The target is a thioredoxin domain-containing protein from Trichosporonaceae, possibly just one domain of it.

Target sequence: MSFLVRALPTRTLAFARTTPRVVPFAMAARSLQTAAQAKAGDKIPSIPVKVDAMDKRVDFSSLPGKNIIVTVPGAFTPTCSSQVPGFIADVDKFKAKGVDGIYVVSVNDLFVVNAWKKAMHAPESMKFVADDQCELTHALGTVLDVTAGLGGLRCKRTVIVIQDGKIVDIVVEGDSSKSIDTTADNILAKL

Starting minibinder sequence: GREEEIERELVRLYRENKDKLSADNLASVISREARRRGFNMDQILEFFEFLAKQLGFKGRSFFAY

A model of the two together, with the target as the first chain:
């Protein structure tokens, strides 16, 4: 009885994908506002982001099951390219713990993230996602201002565990240049 | 041909910028120019594989990245 209701909020997803109302002219001078940092217990924001192709999106608030979101400061960069292989290597261990999908997110365009996915030789069960407008990052409150080093806003190194769109755990590196708490082994041990 | 000419320009763009830009920004600049010149996704991915094999894809290191 309740299984079908829990498993299929997709009709709600269709409603939730309607765009916000047009921003008033005075507020259009601001591109984005940064929310307070997300925490366990929150619903993940409903912000569709690009995956696979220019016309394809994932909305994490509508994903059924247990999913892991790994947000990284930049595709191809050294620390991100050393962290992600751990998740690739442990993909079957995560699946054994009930994880339905692993999503690597960065504030880069779709072409860059697709090239990076290919370079990493990631399995089909992992997705590389472009938060190219930085909208999801702002809504999560995990904006990293690296204008001095990377020329703009990026996302903090963060791992989020979601269950049916609810954040059940969120791990944010205190220093986004390092992967200490957000390693695949550490996340796997917490499941 | 035209595709080879564009690829030579993209290699030049890579070489001019690899010591100035982080790896993700370098990738962005290259992919944007490739798209402007008419490359589709498959051509862009193929070009990045070429760069990785022949030249090693590497950008400037900034402090923590």
């Amino acid at each position: 009885m309740s299984f079908l209701v829990r498993a299929l909020p997709t009709r709600t997803l269709a409603f939730a994908r309607t765009t916000p109302r047009v921003v008033p002219f005075a507020m259009a001078a601001r591109s984005l506002q940064t929310a307070a940092q997300a925490k366990a217990g929150d619903k993940i924001p409903s912000i569709p982001v690009k995956v696979d192709a220019m016309d394809k999106r994932v909305d994490f608030s509508s994903l059924p099951g247990k999913n892991i979101i790994v947000t990284v400061p930049g595709a191809f960069t050294p620390t991100c390219s050393s962290q992600v292989p751990g998740f690739i290597a442990d993909v079957d261990k995560f699946k054994a713990k009930g994880v339905d999908g692993i999503y690597v997110v960065s504030v880069n365009d779709l072409f860059v993230v697709n090239a990076w996915k290919k370079a990493m030789h990631a399995p089909e069960s992992m997705k590389f996602v472009a938060d190219d407008q930085c909208e999801l990052t702002h809504a999560l409150g995990t904006v990293l201002d690296v204008t001095a080093g990377l020329g703009g806003l990026r996302c903090k190194r963060t791992v989020i565990v979601i269950q049916d769109g609810k954040i059940v755990d969120i791990v944010v590196e205190g220093d986004s240049s390092k992967s200490i708490d957000t390693t695949a082994d550490n996340i796997l041990a917490k499941l | 041909g035209r595709e080879e000419e564009i690829e030579r320009e993209l290699v030049r763009l890579y070489r001019e910028n690899k010591d100035k830009l982080s790896a993700d920004n370098l990738a962005s600049v290259i992919s944007r120019e490739a798209r402007r010149r008419g490359f589709n996704m498959d051509q862009i991915l193929e070009f990045f594989e070429f760069l990785a094999k022949q030249l090693g894809f590497k950008g400037r290191s900034f402090f923590a990245y």

All structures and outcomes below are predictions from computer models, and none has been checked by experiment.

Q: What happens when the binder takes two changes at once, Ser31→Met in helix 2 and Phe57→Tyr in a loop?

A: The modelled interaction gets much weaker. Ser31 sat at the fringe of the target's Asp109, Phe111 and Val112, while Phe57 rested against the target's Phe76. The binder now settles in a different pose, with Met31 against the target's Asp145 and Tyr57 lacking a steady partner. Methionine may crowd a site that suited a small residue, or tyrosine's hydroxyl may disturb the aromatic pairing, but this step cannot separate the two. Neither change is kept.

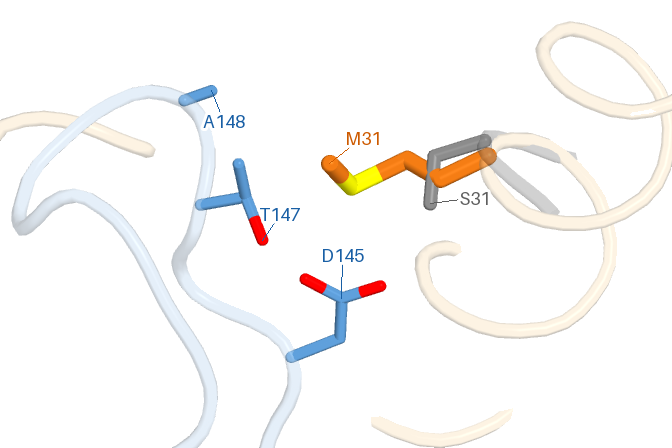
Ser31→Met near the target's Asp145, Thr147 and Ala148, with the old binder overlaid on the new pose, the old side chain gray, the new one orange and target residues blue. The close-ups each come from a single predicted structure, whose polar contacts are dashed; some don't hold up in repeat predictions, and the text doesn't count them.

Q: How does the design respond to Asp24→Ala, in the binder's helix 2?

A: This is predicted to be very damaging. Asp24 nestles against the target's Gly74, Ala75 and Thr77, hydrogen-bonds to its Asn108 and forms a salt bridge with its Arg154. Alanine's methyl group can make neither polar link, and the model finds no reliable placement for the variant. The carboxylate probably serves as an anchor, and Asp24 stays.

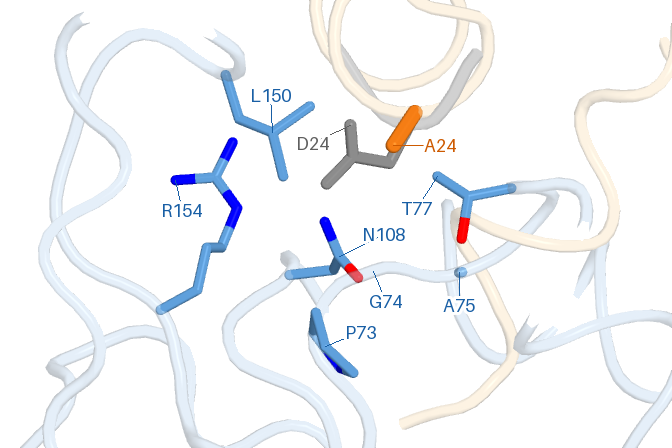
Asp24→Ala, overlaid on the earlier design's pose, among the target's Gly74, Ala75, Thr77, Asn108 and Arg154.

Q: And with Asp24→Glu at the same position?

A: The modelled interaction gets weaker. Glutamate keeps the links to the target's Asn108 and Arg154 but gives up the close fit against Gly74, Ala75 and Thr77. Nearby, the binder's Asn25 loses its hydrogen bonds and its Ala27 leaves the target's Val112. The binder's Tyr65 gains contacts with the target's Thr77, Thr79 and Ser176, evidently without making up the difference. Length seems to matter here as well as charge, so the starting design remains the best so far.

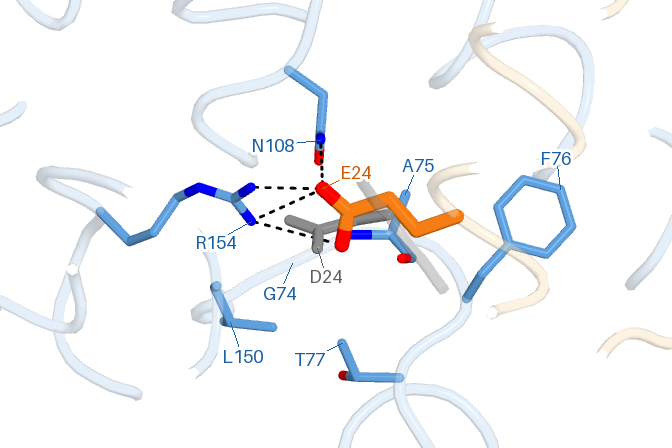
Asp24→Glu with the target's Gly74, Ala75, Thr77, Asn108 and Arg154.

Q: What does Asn25→Ile do, one residue further along the binder's helix 2?

A: It is predicted to be damaging. Asn25 hydrogen-bonds to the target's Arg154 and to the backbone of its Leu150. Isoleucine lies against Leu150 but has no polar group for either bond. Although the binder's Ala64 and Tyr65 pick up contacts with the target's Thr79 and Ser176, hydrophobic contact appears a poor trade for the amide's bonds. The change is dropped.

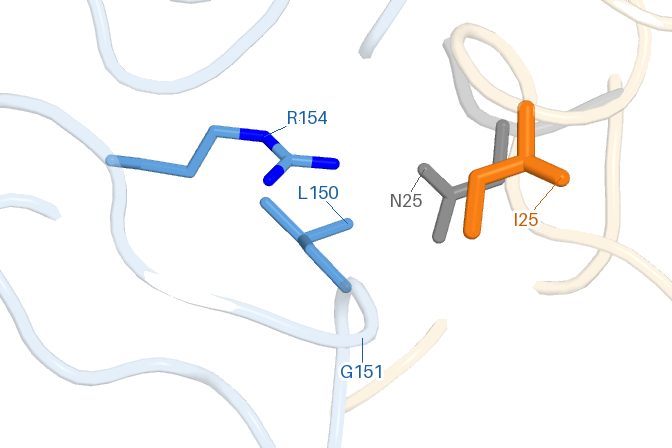
Asn25→Ile beside the target's Leu150, Gly151 and Arg154.

Q: How does Ser61→Asp fare in the binder's C-terminal loop?

A: The modelled interaction gets stronger. Ser61 had no consistent contact with the target, and Asp61 only grazes the target's Pro78, so the contacts do not explain the gain. Aspartate may favor a useful loop shape, though that is a guess. This variant becomes the best design so far.

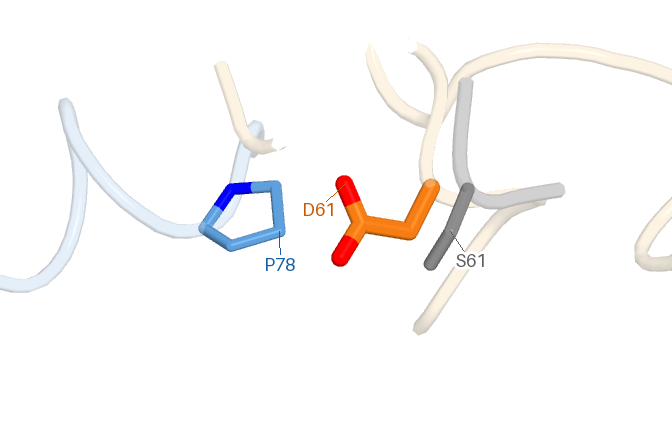
Ser61→Asp near the target's Pro78.

Q: What follows from Leu45→Tyr, in the binder's helix 3?

A: The change is predicted to be damaging. Leu45 lies against Asn114, Ala115 and Lys118 on a target helix. With tyrosine the binder docks differently, and position 45 ends up at the target's Ala148 and Gly149. The ring is plausibly too bulky for the space between the two helices. The change is set aside.

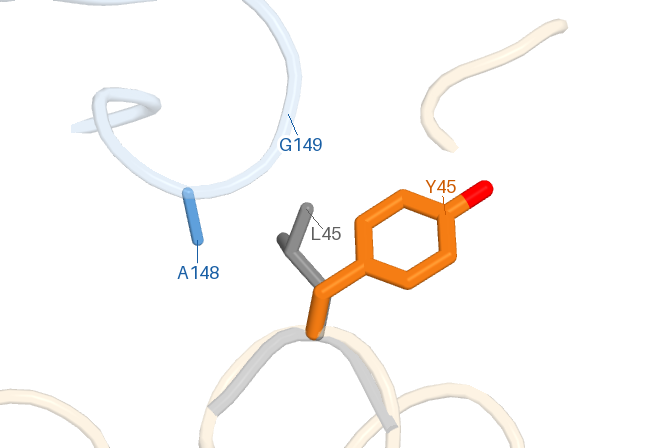
Leu45→Tyr near the target's Ala148 and Gly149, with the old binder overlaid on the new pose.

Q: What about Leu45→Val instead?

A: This one is predicted to be advantageous. Valine touches the same target residues as leucine did, Asn114, Ala115 and Lys118. The gain comes even though the binder's Glu49 loses its salt bridge to Lys118 and its Asp24 loses a backbone hydrogen bond to the target's Ala75. No new contact accounts for it, but together with the tyrosine result it suggests that a compact hydrophobic side chain fits best. Val45 joins Asp61 in the best design so far.

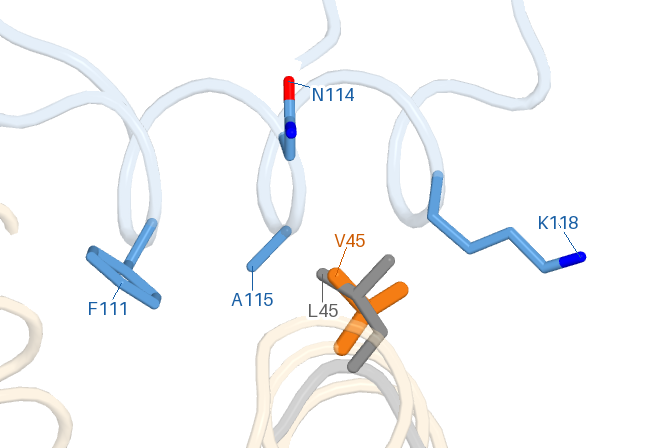
Leu45→Val with the target's Phe111, Asn114, Ala115 and Lys118.

Q: What is the effect of Glu49→Met, a turn further along the binder's helix 3?

A: The modelled interaction becomes far weaker. Glu49 leans on the target's Lys118, whereas Met49 finds no lasting partner and the binder takes another pose. Even without a salt bridge in the best design so far, a negative charge beside that lysine may help to position the helix. Glu49 is retained.

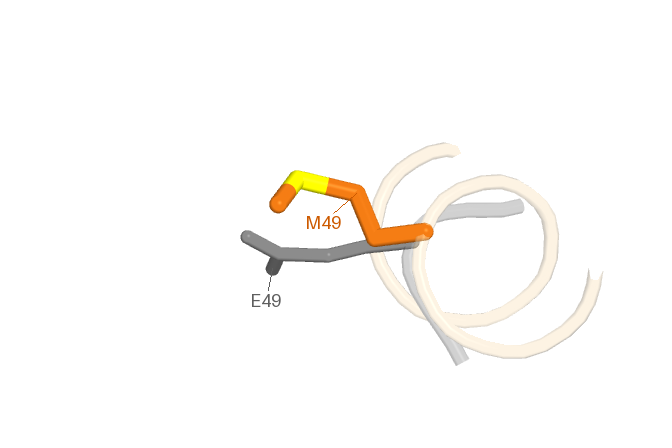
Glu49→Met, with the old binder overlaid on the new pose and no target residue near enough to draw.

Q: How does the model treat Ala64→Arg, next to the binder's last residue?

A: It is predicted to be tolerated, with about the same result as before. The backbone of Ala64 hydrogen-bonded to the target's Thr79, while Arg64 merely brushes the target's Ser177. The binder's Phe63 gains contact with the target's Leu150, but its Tyr65 loses backbone hydrogen bonds to Thr77, Thr79 and Cys80. Gains and losses may roughly cancel, and the change is not adopted.

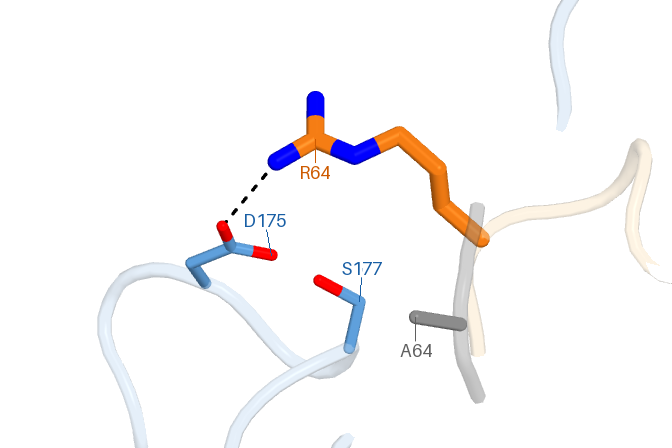
Ala64→Arg near the target's Asp175 and Ser177, with the old binder overlaid on the new pose.

Q: Where does Leu55→Met, in the binder's helix 3, leave the design?

A: The modelled interaction is essentially unchanged. Neither side chain makes steady contact with the target, and both are hydrophobic and similar in size, which probably explains the indifference. The best design so far keeps Leu55.

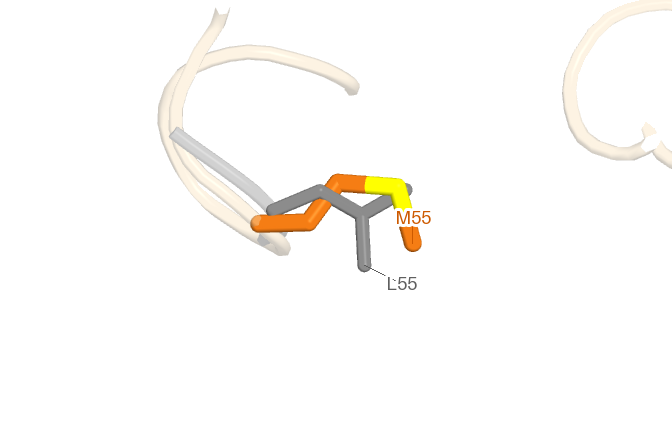
Leu55→Met, with no target residue close enough to show.

Q: What comes of Arg35→Lys in the binder's helix 2?

A: The modelled interaction weakens. In the best design so far, Arg35 lies against the target's Phe111 and forms a salt bridge with its Asp109. Lysine keeps the Phe111 contact but loses the bridge. Positive charge alone seems insufficient: arginine's longer reach and broad guanidinium group probably let it serve both partners. Arg35 stays.

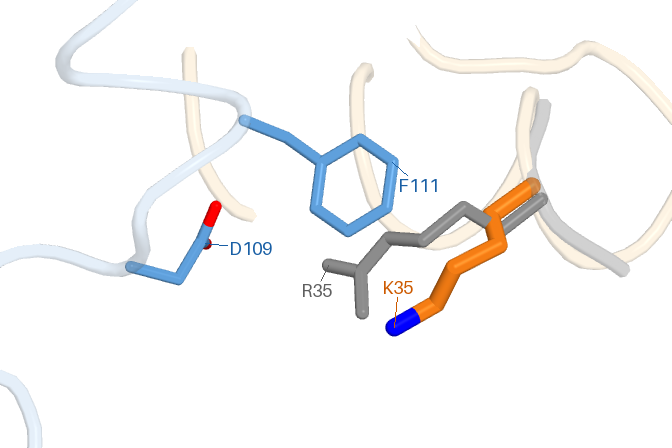
Arg35→Lys with the target's Asp109 and Phe111.

Q: How does the binder take Met41→Asp in helix 3?

A: The prediction is for severe damage. Met41 covers the target's Leu110, Phe111 and Asn114, a largely hydrophobic patch. With aspartate the binder moves to another pose, putting position 41 against the target's Ala148. A short, charged side chain is costly to bury and is unlikely to replace methionine's flexible nonpolar surface. The change is discarded.

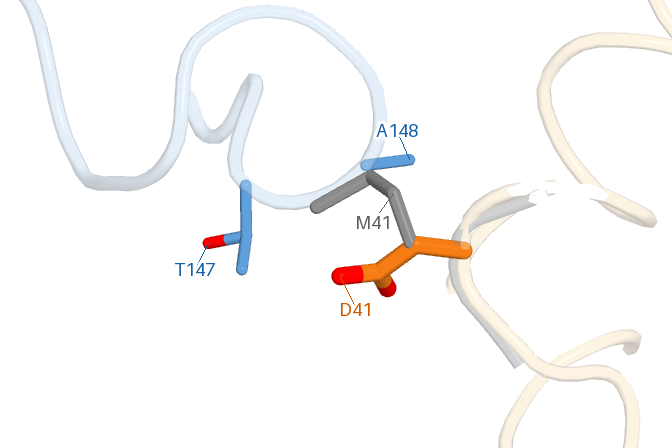
Met41→Asp near the target's Thr147 and Ala148, with the old binder overlaid on the new pose.

Q: What does the model make of Ser28→Thr, in the binder's helix 2?

A: Threonine is predicted to be tolerated, bringing no clear gain or loss. Like serine, it makes only glancing contact with the target's Asp109 and Val112. There appears to be room for the extra methyl group but little for it to do, and Ser28 remains.

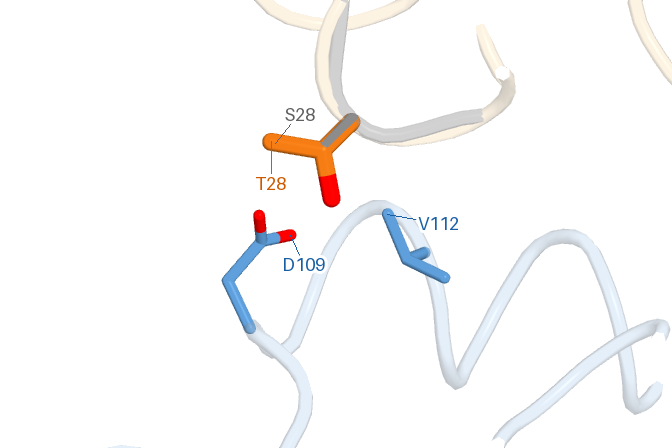
Ser28→Thr beside the target's Asp109 and Val112, with the old binder overlaid on the new pose.

Q: What happens when Phe57→Met and Asp61→Glu are made together in the binder's C-terminal loop?

A: The pair is predicted to be damaging. Phe57's contact with the target's Phe76 disappears, as does Asp61's light touch on its Pro78. Further along the binder, Phe62 leaves the target's Gly149, and Ala64 and Tyr65 lose backbone hydrogen bonds to Thr79 and Thr77 respectively. The whole tail seems to loosen, but either change could be responsible, and neither is carried forward.

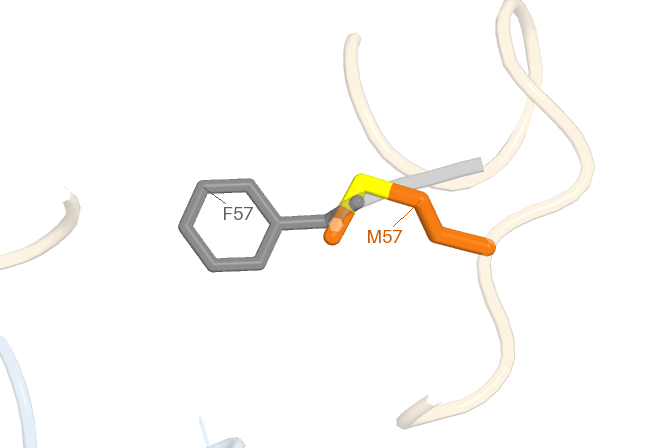
Phe57→Met, with the old binder overlaid on the new pose and no target residue within drawing range.

Q: And when that loop receives Arg60→Asn together with Ala64→Arg?

A: The modelled interaction gets stronger. Position 60 has no steady target contact before or after. Arg64 keeps the backbone hydrogen bond to the target's Thr79 and adds one to that residue's backbone. Elsewhere, the binder's Ser31 hydrogen-bonds to the target's Asp109, and its Glu49 regains the salt bridge with Lys118. The binder's Phe63 meets the target's Leu150, while its Phe62 leaves Gly149.

Since Ala64→Arg alone made little difference, Arg60→Asn probably contributes, perhaps by altering the loop's shape or charge. It is never tried by itself, so the gain may need both. Both enter the best design so far.

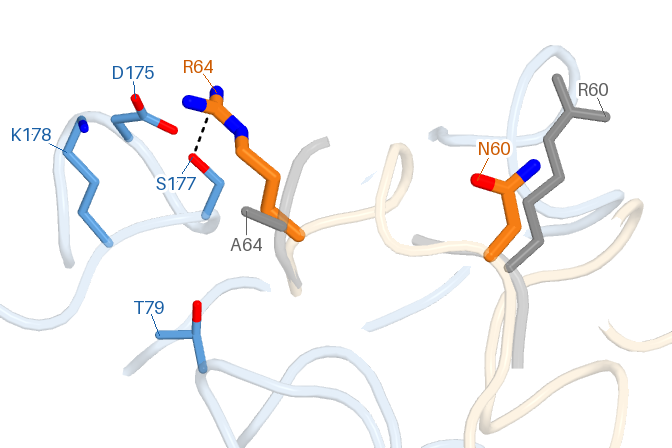
Ala64→Arg and Arg60→Asn, with the target's Thr79, Asp175, Ser177 and Lys178.

Q: What does Asp24→Gly do in the helix 2 of this updated binder?

A: The modelled interaction is greatly weakened. Asp24 fitted against the target's Gly74, Ala75 and Thr77, bonding to Asn108, Arg154 and the backbone of Ala75. Glycine leaves only faint contact with this site. The binder's tail suffers too, as Phe63 leaves the target's Leu150 and Arg64 loses its bonds to Thr79. Read alongside alanine and glutamate, this suggests that the site needs a carboxylate on a short side chain. Asp24 is kept.

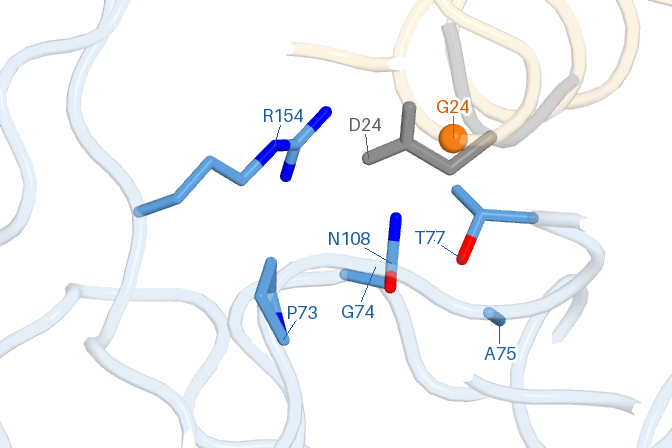
Asp24→Gly among the target's Gly74, Ala75, Thr77, Asn108 and Arg154.

The best design overall carries Leu45→Val, Arg60→Asn, Ser61→Asp and Ala64→Arg. Its modelled interaction is far stronger than that of the starting design, and its interface is predicted with confidence.

Final sequence: GREEEIERELVRLYRENKDKLSADNLASVISREARRRGFNMDQIVEFFEFLAKQLGFKGNDFFRY

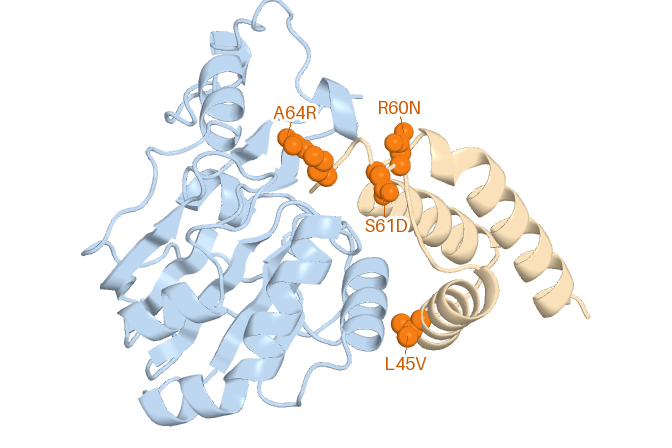
The whole final complex, with the target pale blue, the binder pale orange and the side chains that differ from the start as orange spheres.

Against this target, the predictions favor a polar anchor in the binder's helix 2. Aspartate at position 24 engages the target's Asn108 and Arg154 while fitting closely against Gly74, Ala75 and Thr77. Asparagine at binder position 25 bonds to the backbone of the target's Leu150, and arginine at 35 spans the target's Asp109 and Phe111.

In the binder's helix 3, they favor hydrophobic methionine at 41 over the target's Leu110 and Phe111, compact valine at 45 against its Asn114, Ala115 and Lys118, and glutamate at 49 beside that lysine. The binder's Ala23, Ala27, Ile44 and Phe48 add nonpolar contact, though none was varied.

In the binder's tail, the favored arrangement has Phe57 on the target's Phe76, with Phe63 and Tyr65 against its Leu150. The backbone of binder residues 64 and 65 hydrogen-bonds to the target loop and helix around Thr77, Thr79 and Cys80. Asp61 and the pairing of Asn60 with Arg64 are also favored, although positions 60 and 61 make little or no direct contact.

The predictions argue against removing or lengthening the binder's acidic side chain at 24, placing a hydrophobic residue at 25 or 49, using lysine at 35, burying a charge at 41 or putting a bulky ring at 45. Replacing Phe57 also looks risky, though it was only ever changed alongside another residue.